The target is adenosylcobinamide kinase/adenosylcobinamide-phosphate guanylyltransferase from Eubacteriales, or possibly one domain of it.

Target sequence: MILIFGGAYQGKLAYAKENFQIDEKDVFFCKDDLAELDTSKKVIADLEKFTYACVAAEENPVERLDGIWHLLEDKILIADDVSQGVVPMDKTARAWREANGRVLIKLGKRADQVIRVFCGLGQRVK

Starting minibinder, 93 residues: GPELLKDFNFKFEVEIKKKGKQGKPIKAKAKELKKKTMENAGDVEITPKDKDRMRDVLRDLLVREAKKLRKKGYDIKDDDIKVSVDLEKKKPN

This is the structural model for those sequences.
């Protein structure tokens, strides 16, 4: 499993397409209003939205991912790192920020490769 | 050791040549992009030559937003969007 992470609008998907030869058709884009993953796709993008959907539904995103881990082992997972910037005032946004941090930690431990992207610049951190 | 972005004066400027109602949504997106980029600036390994890659990526993100806006009927062109990035090493205080 490959984890690609970084801040919003940093070019993570473009980096993935250029470096792992994936097309738009290979990508599932998570939604923040439905905690759903299409595991038939090679790439799962916007994973922070899946985490948001879990938090909003009072579900544990780490447990959800653990339950399907065998389907994720050969995939590329792309997620925003939402830990930067000013701490949000909204309770749901704070819970989301914390939950997303736990998800990224768990994925980072399980990944074969971890890449941080900033303004299109990829840095392998694992 | 490696040079880090925090050791540079990172300048990110966006100019939108389209004025009025037609330019307002893309200007709002440019402001959001700048905010998110600056929030994520930190312990990133960087060299001064990386500024051209950063500029191109940031411009490309705005160009994609402009394409979405054209589908909604806005008169905004790719050439209305200019992005500049500069990296100048910080002087000791």
């Amino acid at each position: 499993m490959i984890l690609i992470f970084g801040g919003a609008y940093q070019g993570k998907l473009a980096y993935a397409k250029e470096n792992f030869q994936i097309d738009e058709k290979d990508v599932f884009f998570c939604k923040d209003d439905l905690a759903e993953l299409d595991t038939s796709k090679k790439v799962i993008a916007d994973l922070e939205k899946f985490t948001y959907a879990c938090v909003a539904a009072e579900e544990n995103p780490v447990e959800r991912l653990d339950g399907i881990w065998h389907l994720l082992e050969d995939k590329i997972l792309i997620a925003d790192d939402v830990s930067q910037g000013v701490v949000p005032m909204d309770k749901t946004a704070r819970a989301w920020r914390e939950a997303n941090g736990r998800v990224l930690i768990k994925l980072g431990k399980r990944a074969d490769q971890v890449i941080r992207v900033f303004c299109g610049l990829g840095q392998r951190v694992k | 050791g490696p040079e880090l972005l925090k050791d540079f004066n990172f300048k990110f400027e966006v100019e939108i040549k389209k004025k009025g109602k037609q330019g307002k949504p893309i200007k709002a997106k440019a402001k959001e992009l700048k905010k998110k980029t600056m929030e994520n600036a930190g312990d990133v390994e960087i060299t001064p030559k990386d500024k051209d890659r950063m500029r191109d990526v940031l411009r490309d993100l705005l160009v994609r937003e402009a394409k979405k806006l054209r589908k909604k009927g806005y008169d905004i062109k790719d050439d209305d969007i200019k992005v500049s990035v500069d990296l100048e090493k910080k002087k000791p205080n």

The site on the target includes a loop carrying Y9 and Q10, a helix carrying A14, Y15 and E18, and the stretch from R116 to Q123, where C119 and G120 link the strands bearing F118 and L121. The starting binder meets it with helix 1, helix 2 and the loop between them, with further contacts from near its N-terminus. All structures and binding effects here come from computed models and their scores, not from measurements.

## Variant 1: D50L and M54Q

What happens if binder helix 2 trades a charge for a hydrophobic side chain with D50L, and gains an amide with M54Q?

Prediction: Computed affinity falls sharply, and the starting design remains the current lead. Binder D50 and M54 both touch target L121, and M54 also meets C119. The variant cannot be placed reliably. Glutamine may suit this nonpolar patch poorly, but either swap could be responsible.

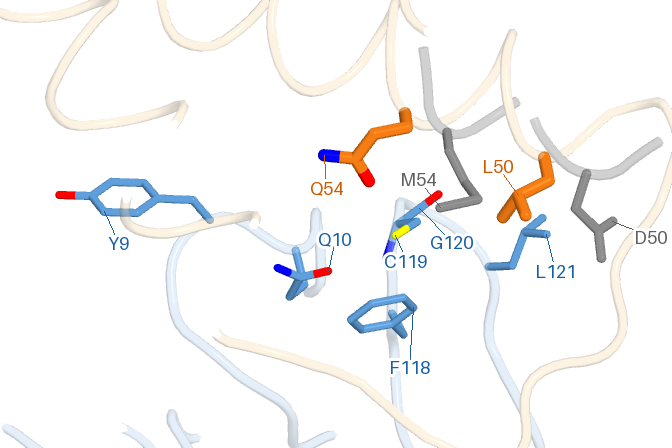
D50L and M54Q near target C119 and L121, with old side chains gray, new ones orange and target residues blue. In every panel, a dashed line is a polar contact in that particular model; the description keeps to bonds found in a majority of the models.

## Variant 2: E32V and N40F

How does a more hydrophobic helix 1, with E32V and N40F, fare?

Prediction: The variant is inferior by the score and is dropped. Binder E32 hydrogen-bonds to target Y9, while N40 lies against target G7, Q84 and F118. With the swaps, the binding position becomes uncertain. Valine's side chain cannot hydrogen-bond and phenylalanine needs extra room, so either may contribute.

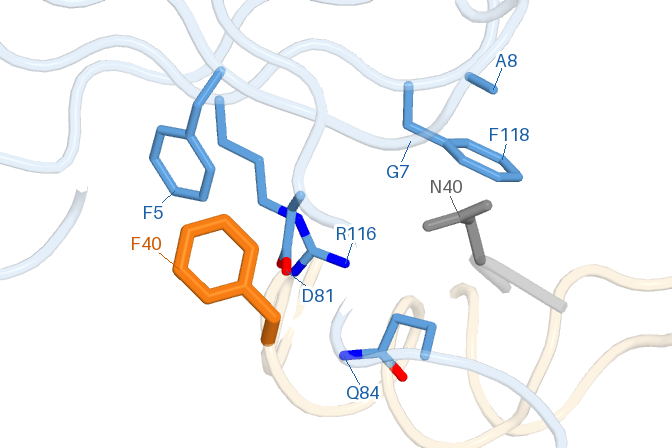
N40F laid onto the earlier design's pose, near target G7, Q84 and F118.

## Variant 3: F12I and K34E

What follows from F12I in binder strand 1 together with the charge reversal K34E in helix 1?

Prediction: The pair is predicted to stabilize the complex, and both swaps are carried forward. Neither position keeps a steady contact with the target, before or after. An effect on the binder's fold or charge is possible, but the contacts do not explain the gain.

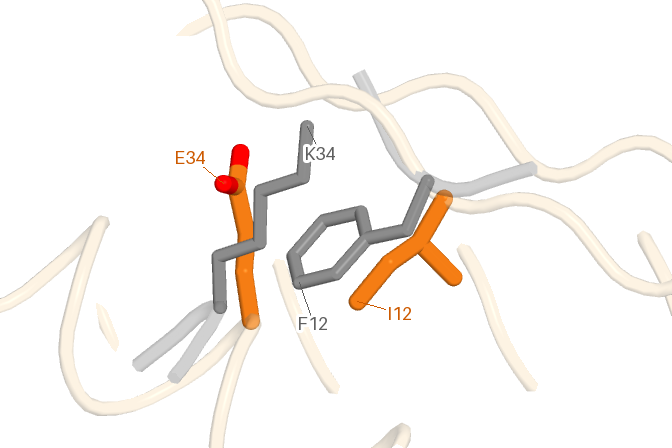
F12I and K34E, with no target residue close enough to draw.

## Variant 4: M54W and L58Y

What do two aromatic side chains, M54W and L58Y, do in helix 2?

Prediction: They are expected to destabilize the complex severely, and neither is kept. In the current lead, M54 touches target F118, C119 and L121, and L58 touches C119. No dependable arrangement emerges for the variant, suggesting that one or both rings are too bulky here.

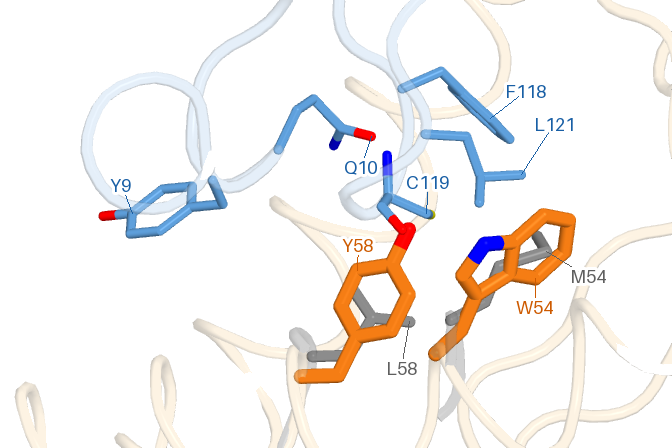
M54W and L58Y laid onto the earlier design's pose, near target F118, C119 and L121.

## Variant 5: T37I

T37I replaces a hydroxyl in helix 1 with hydrocarbon. Which way does the result go?

Prediction: Modelled affinity rises, and T37I joins the current lead. Binder T37 hydrogen-bonds to target Q10 and rests against F118. Isoleucine gives up that bond, keeps F118 and adds C119. The extra nonpolar contact plausibly outweighs a hydrogen bond that water could also supply.

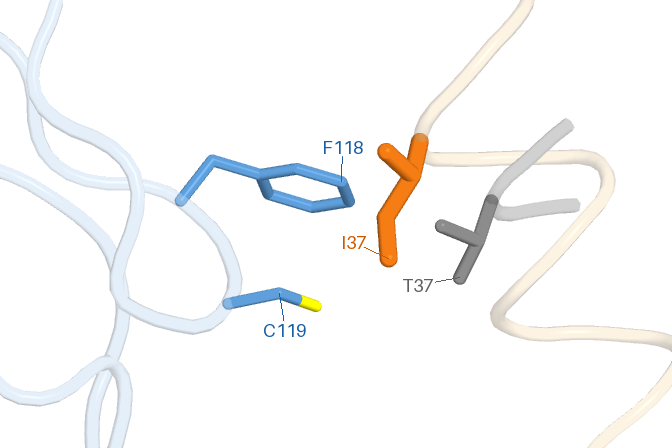
T37I beside target F118 and C119, with the old binder laid onto the new pose.

## Variant 6: V57A

What is the effect of a smaller side chain in helix 2, through V57A?

Prediction: By the score, this variant is far inferior, so valine stays. Binder V57 reaches target Q10, C119 and G120, whereas alanine reaches only C119. Elsewhere, binder V44 loses target L121, and binder N40 gains a hydrogen bond to target R116. That bond apparently cannot make up for the lost packing.

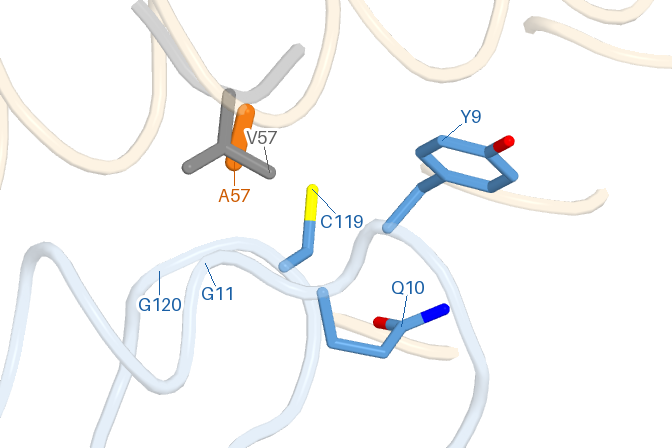
V57A with target Q10, C119 and G120.

## Variant 7: Q22N

Does it matter if Q22N shortens a helix 1 side chain by one carbon?

Prediction: The variant is superior by the score and becomes the current lead. Neither glutamine nor asparagine makes lasting contact with the target, so the interface offers no direct explanation.

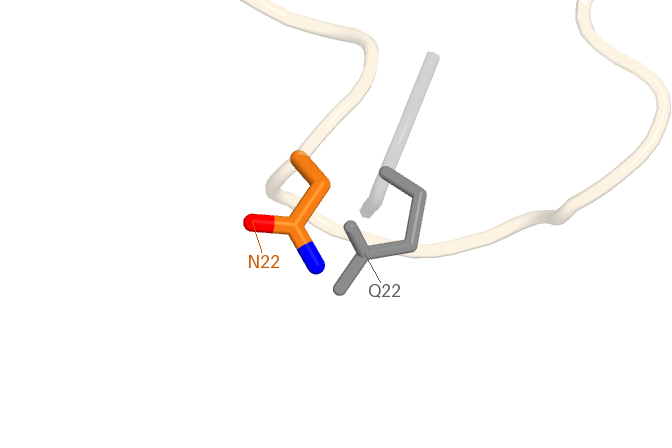
Q22N, with no target residue near enough to be shown.

## Variant 8: K36Y and R64K

How does the complex respond to K36Y in helix 1 combined with R64K in helix 2?

Prediction: Computed affinity falls steeply, and both swaps are discarded. Binder position 36 touches target F118 and position 64 touches target Y9, both before and after. Lysine and arginine can each interact favorably with aromatic rings, and the swaps may disturb such pairings, but the unchanged partners leave the cause open.

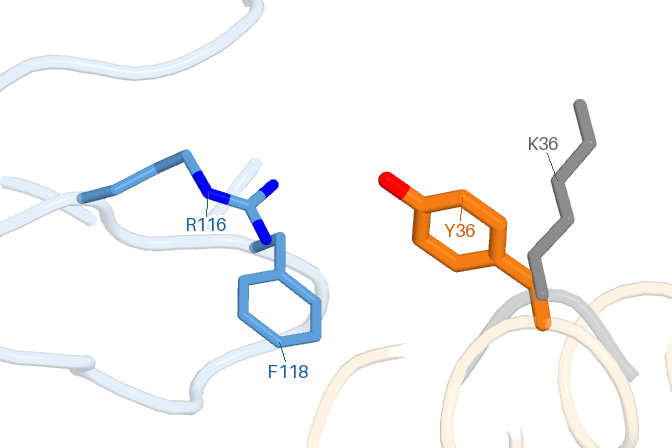
K36Y beside target R116 and F118.

## Variant 9: V44H and R53Y

What comes of placing rings in the connecting loop and helix 2, with V44H and R53Y?

Prediction: These swaps are predicted to destabilize the complex greatly and are not retained. Binder V44 touches target L121 and Q123. Binder R53 lies along target A14 and Y15, forms a salt bridge with E18 and hydrogen-bonds to the G120 backbone. The variant sits differently, with H44 hydrogen-bonded to target Q10 and Y53 against R116 and F118. Losing arginine's network is a likely cause, though the swaps are not separated here.

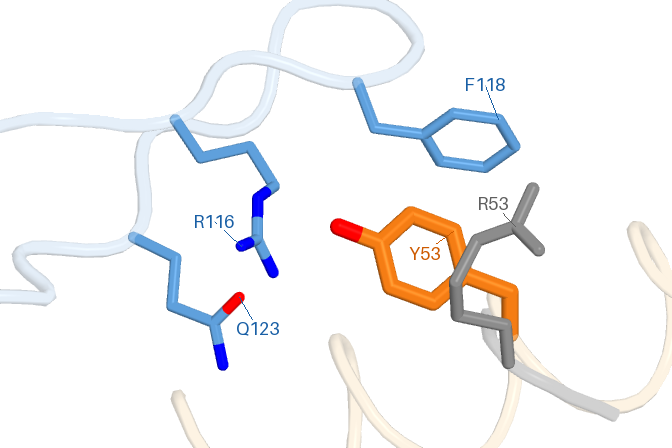
R53Y near target R116, F118 and Q123, with the old binder laid onto the new pose.

## Variant 10: L61V

L61V keeps a branched hydrophobic side chain in helix 2. How does it compare?

Prediction: It is far inferior by the score, and the current lead is unchanged. Binder L61 rests against target Y9, which valine only grazes. Being one carbon shorter, valine probably lacks the reach to cover the ring.

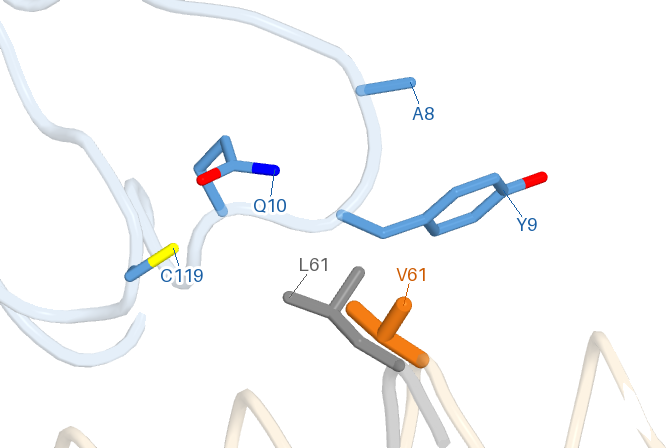
L61V near target Y9 and Q10.

## Variant 11: M54K and V57Q

What if helix 2 becomes more polar, through M54K and V57Q?

Prediction: Modelled affinity falls a long way, so the pair is dropped. Binder M54 now contacts target G120 and L121, while V57 contacts Q10, C119 and G120. The variant has no trustworthy placement. Burying a charge or an amide means stripping away its water, a cost this patch may not repay.

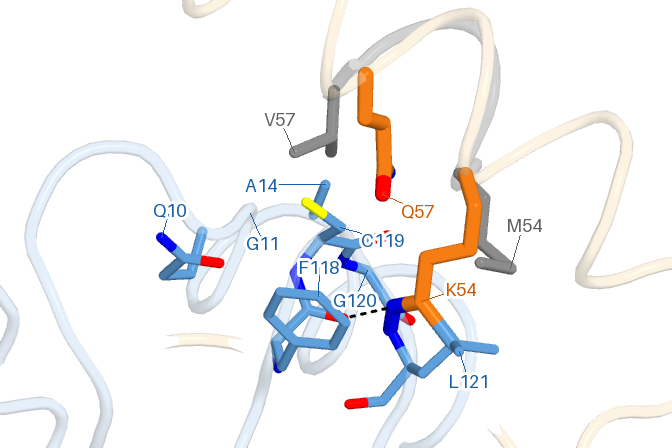
M54K and V57Q among target Q10, C119, G120 and L121.

## Variant 12: K36W

How does tryptophan do in helix 1, as the single swap K36W?

Prediction: The swap is expected to destabilize the complex, and lysine stays. Both side chains touch target F118, and binder A41 gains a contact with F118 too. These contacts do not explain the loss, though lysine's charge or flexibility may matter.

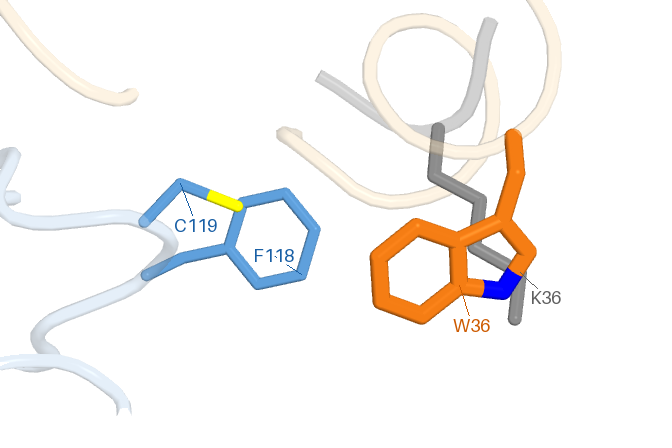
K36W beside target F118 and C119.

## Variant 13: K36Y

What does K36Y do when binder R64 is left in place?

Prediction: The result is far inferior by the score and is set aside. Where lysine lies against target F118, tyrosine hardly meets it. K36Y alone could therefore account for the loss in variant 8, while the effect of R64K remains unknown.

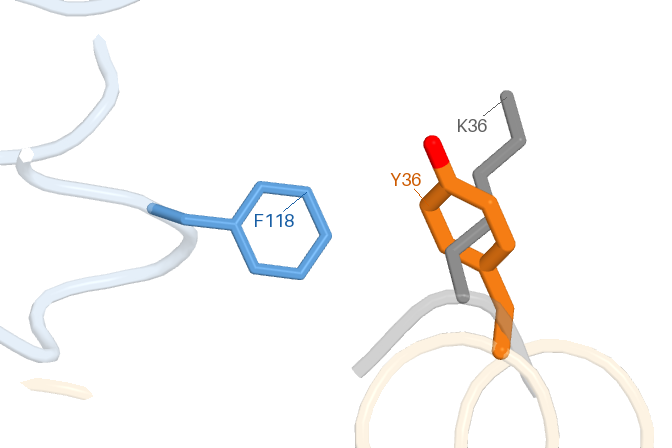
K36Y with target F118.

## Variant 14: R53M

R53M leaves a long side chain in helix 2 but makes it neutral. What follows?

Prediction: Computed affinity falls heavily, and arginine is retained. The binder shifts, and methionine meets target F118 in place of A14, Y15, E18 and G120. It can supply neither the salt bridge nor arginine's hydrogen bond. Both variants lacking R53 change pose, suggesting that these polar links help position the binder.

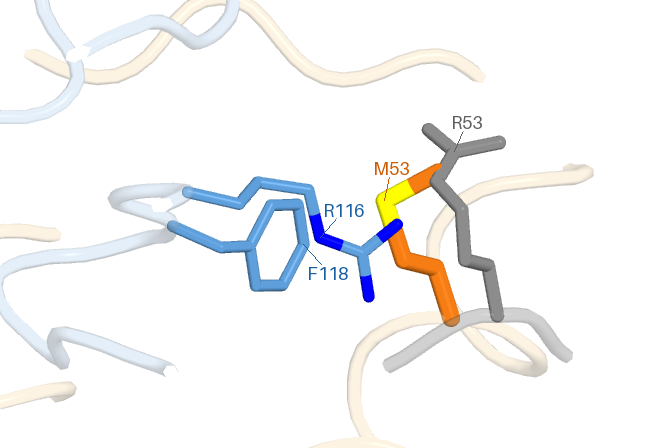
R53M near target R116 and F118, with the old binder laid onto the new pose.

## Variant 15: I46F

What does a larger side chain, I46F, do in the binder's connecting loop?

Prediction: This variant is inferior by the score and is not kept. Isoleucine only brushes target L121, and so does phenylalanine. Meanwhile binder I37 loses its contact with target F118, so the ring may disturb packing elsewhere without adding any of its own.

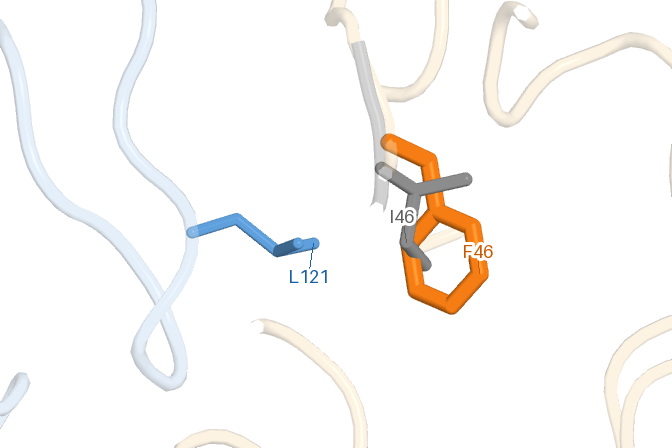
I46F with target L121.

## Variant 16: L61Y

How does an aromatic side chain fare in helix 2, with L61Y?

Prediction: It is predicted to destabilize the complex strongly, so leucine stays. Leucine's contact with target Y9 disappears, and tyrosine finds no steady partner. Target F118 also loses binder I37 while gaining V44. Together with L61V, this suggests that shape matters at position 61.

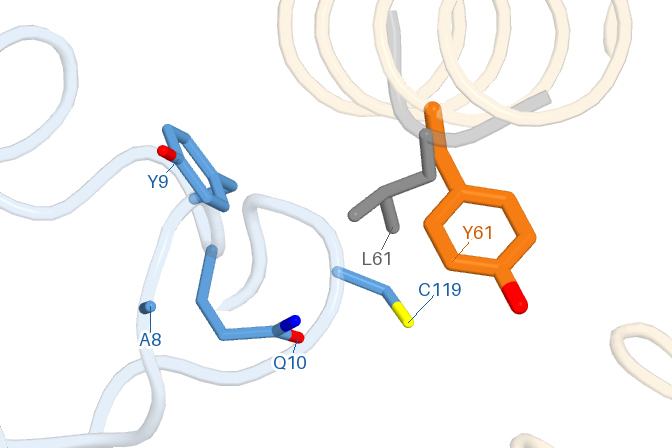
L61Y near target Y9, Q10 and C119.

## The resulting design

The best design is variant 7, which carries F12I, Q22N, K34E and T37I. It is far superior to the start by the score, and its interface is modelled with confidence.

Final sequence: GPELLKDFNFKIEVEIKKKGKNGKPIKAKAKELEKKIMENAGDVEITPKDKDRMRDVLRDLLVREAKKLRKKGYDIKDDDIKVSVDLEKKKPN

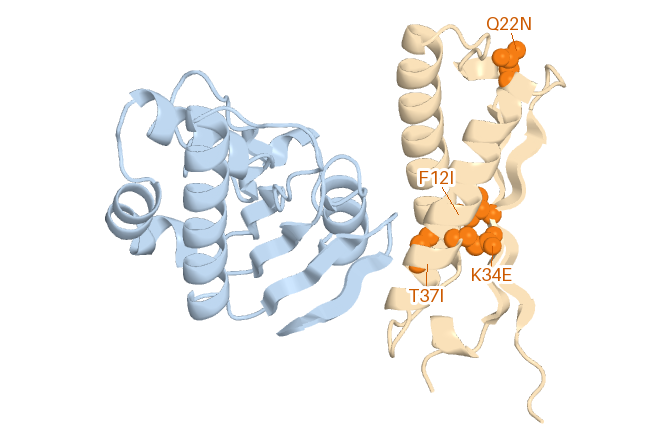
The whole final complex, with the target pale blue, the binder pale orange and side chains that differ from the start as orange spheres.

## What this target wants

The predictions favor an interface carried mainly by binder helix 2. Position 53 calls for arginine, which links target E18 to the G120 backbone while lying along A14 and Y15. Binder M54, V57 and L58 cover target C119 to L121 with moderately sized nonpolar side chains, and leucine at 61 suits target Y9. Single swaps support the choices at 53, 57 and 61. Positions 54 and 58, like the flanking D50 and R64, are tested only in pairs.

In helix 1, the models prefer isoleucine to threonine at 37, against target F118 and C119, and lysine to tryptophan or tyrosine at 36. In the loop, binder V44 meets target L121 and Q123. Away from the interface, Q22N and the F12I/K34E pair are also favored, for reasons the contacts do not reveal.

The predictions argue against replacing R53, shortening V57 or L61, or making the nonpolar face of helix 2 polar. They also discourage aromatic bulk at this interface, since every variant that introduces a ring there is inferior by the score.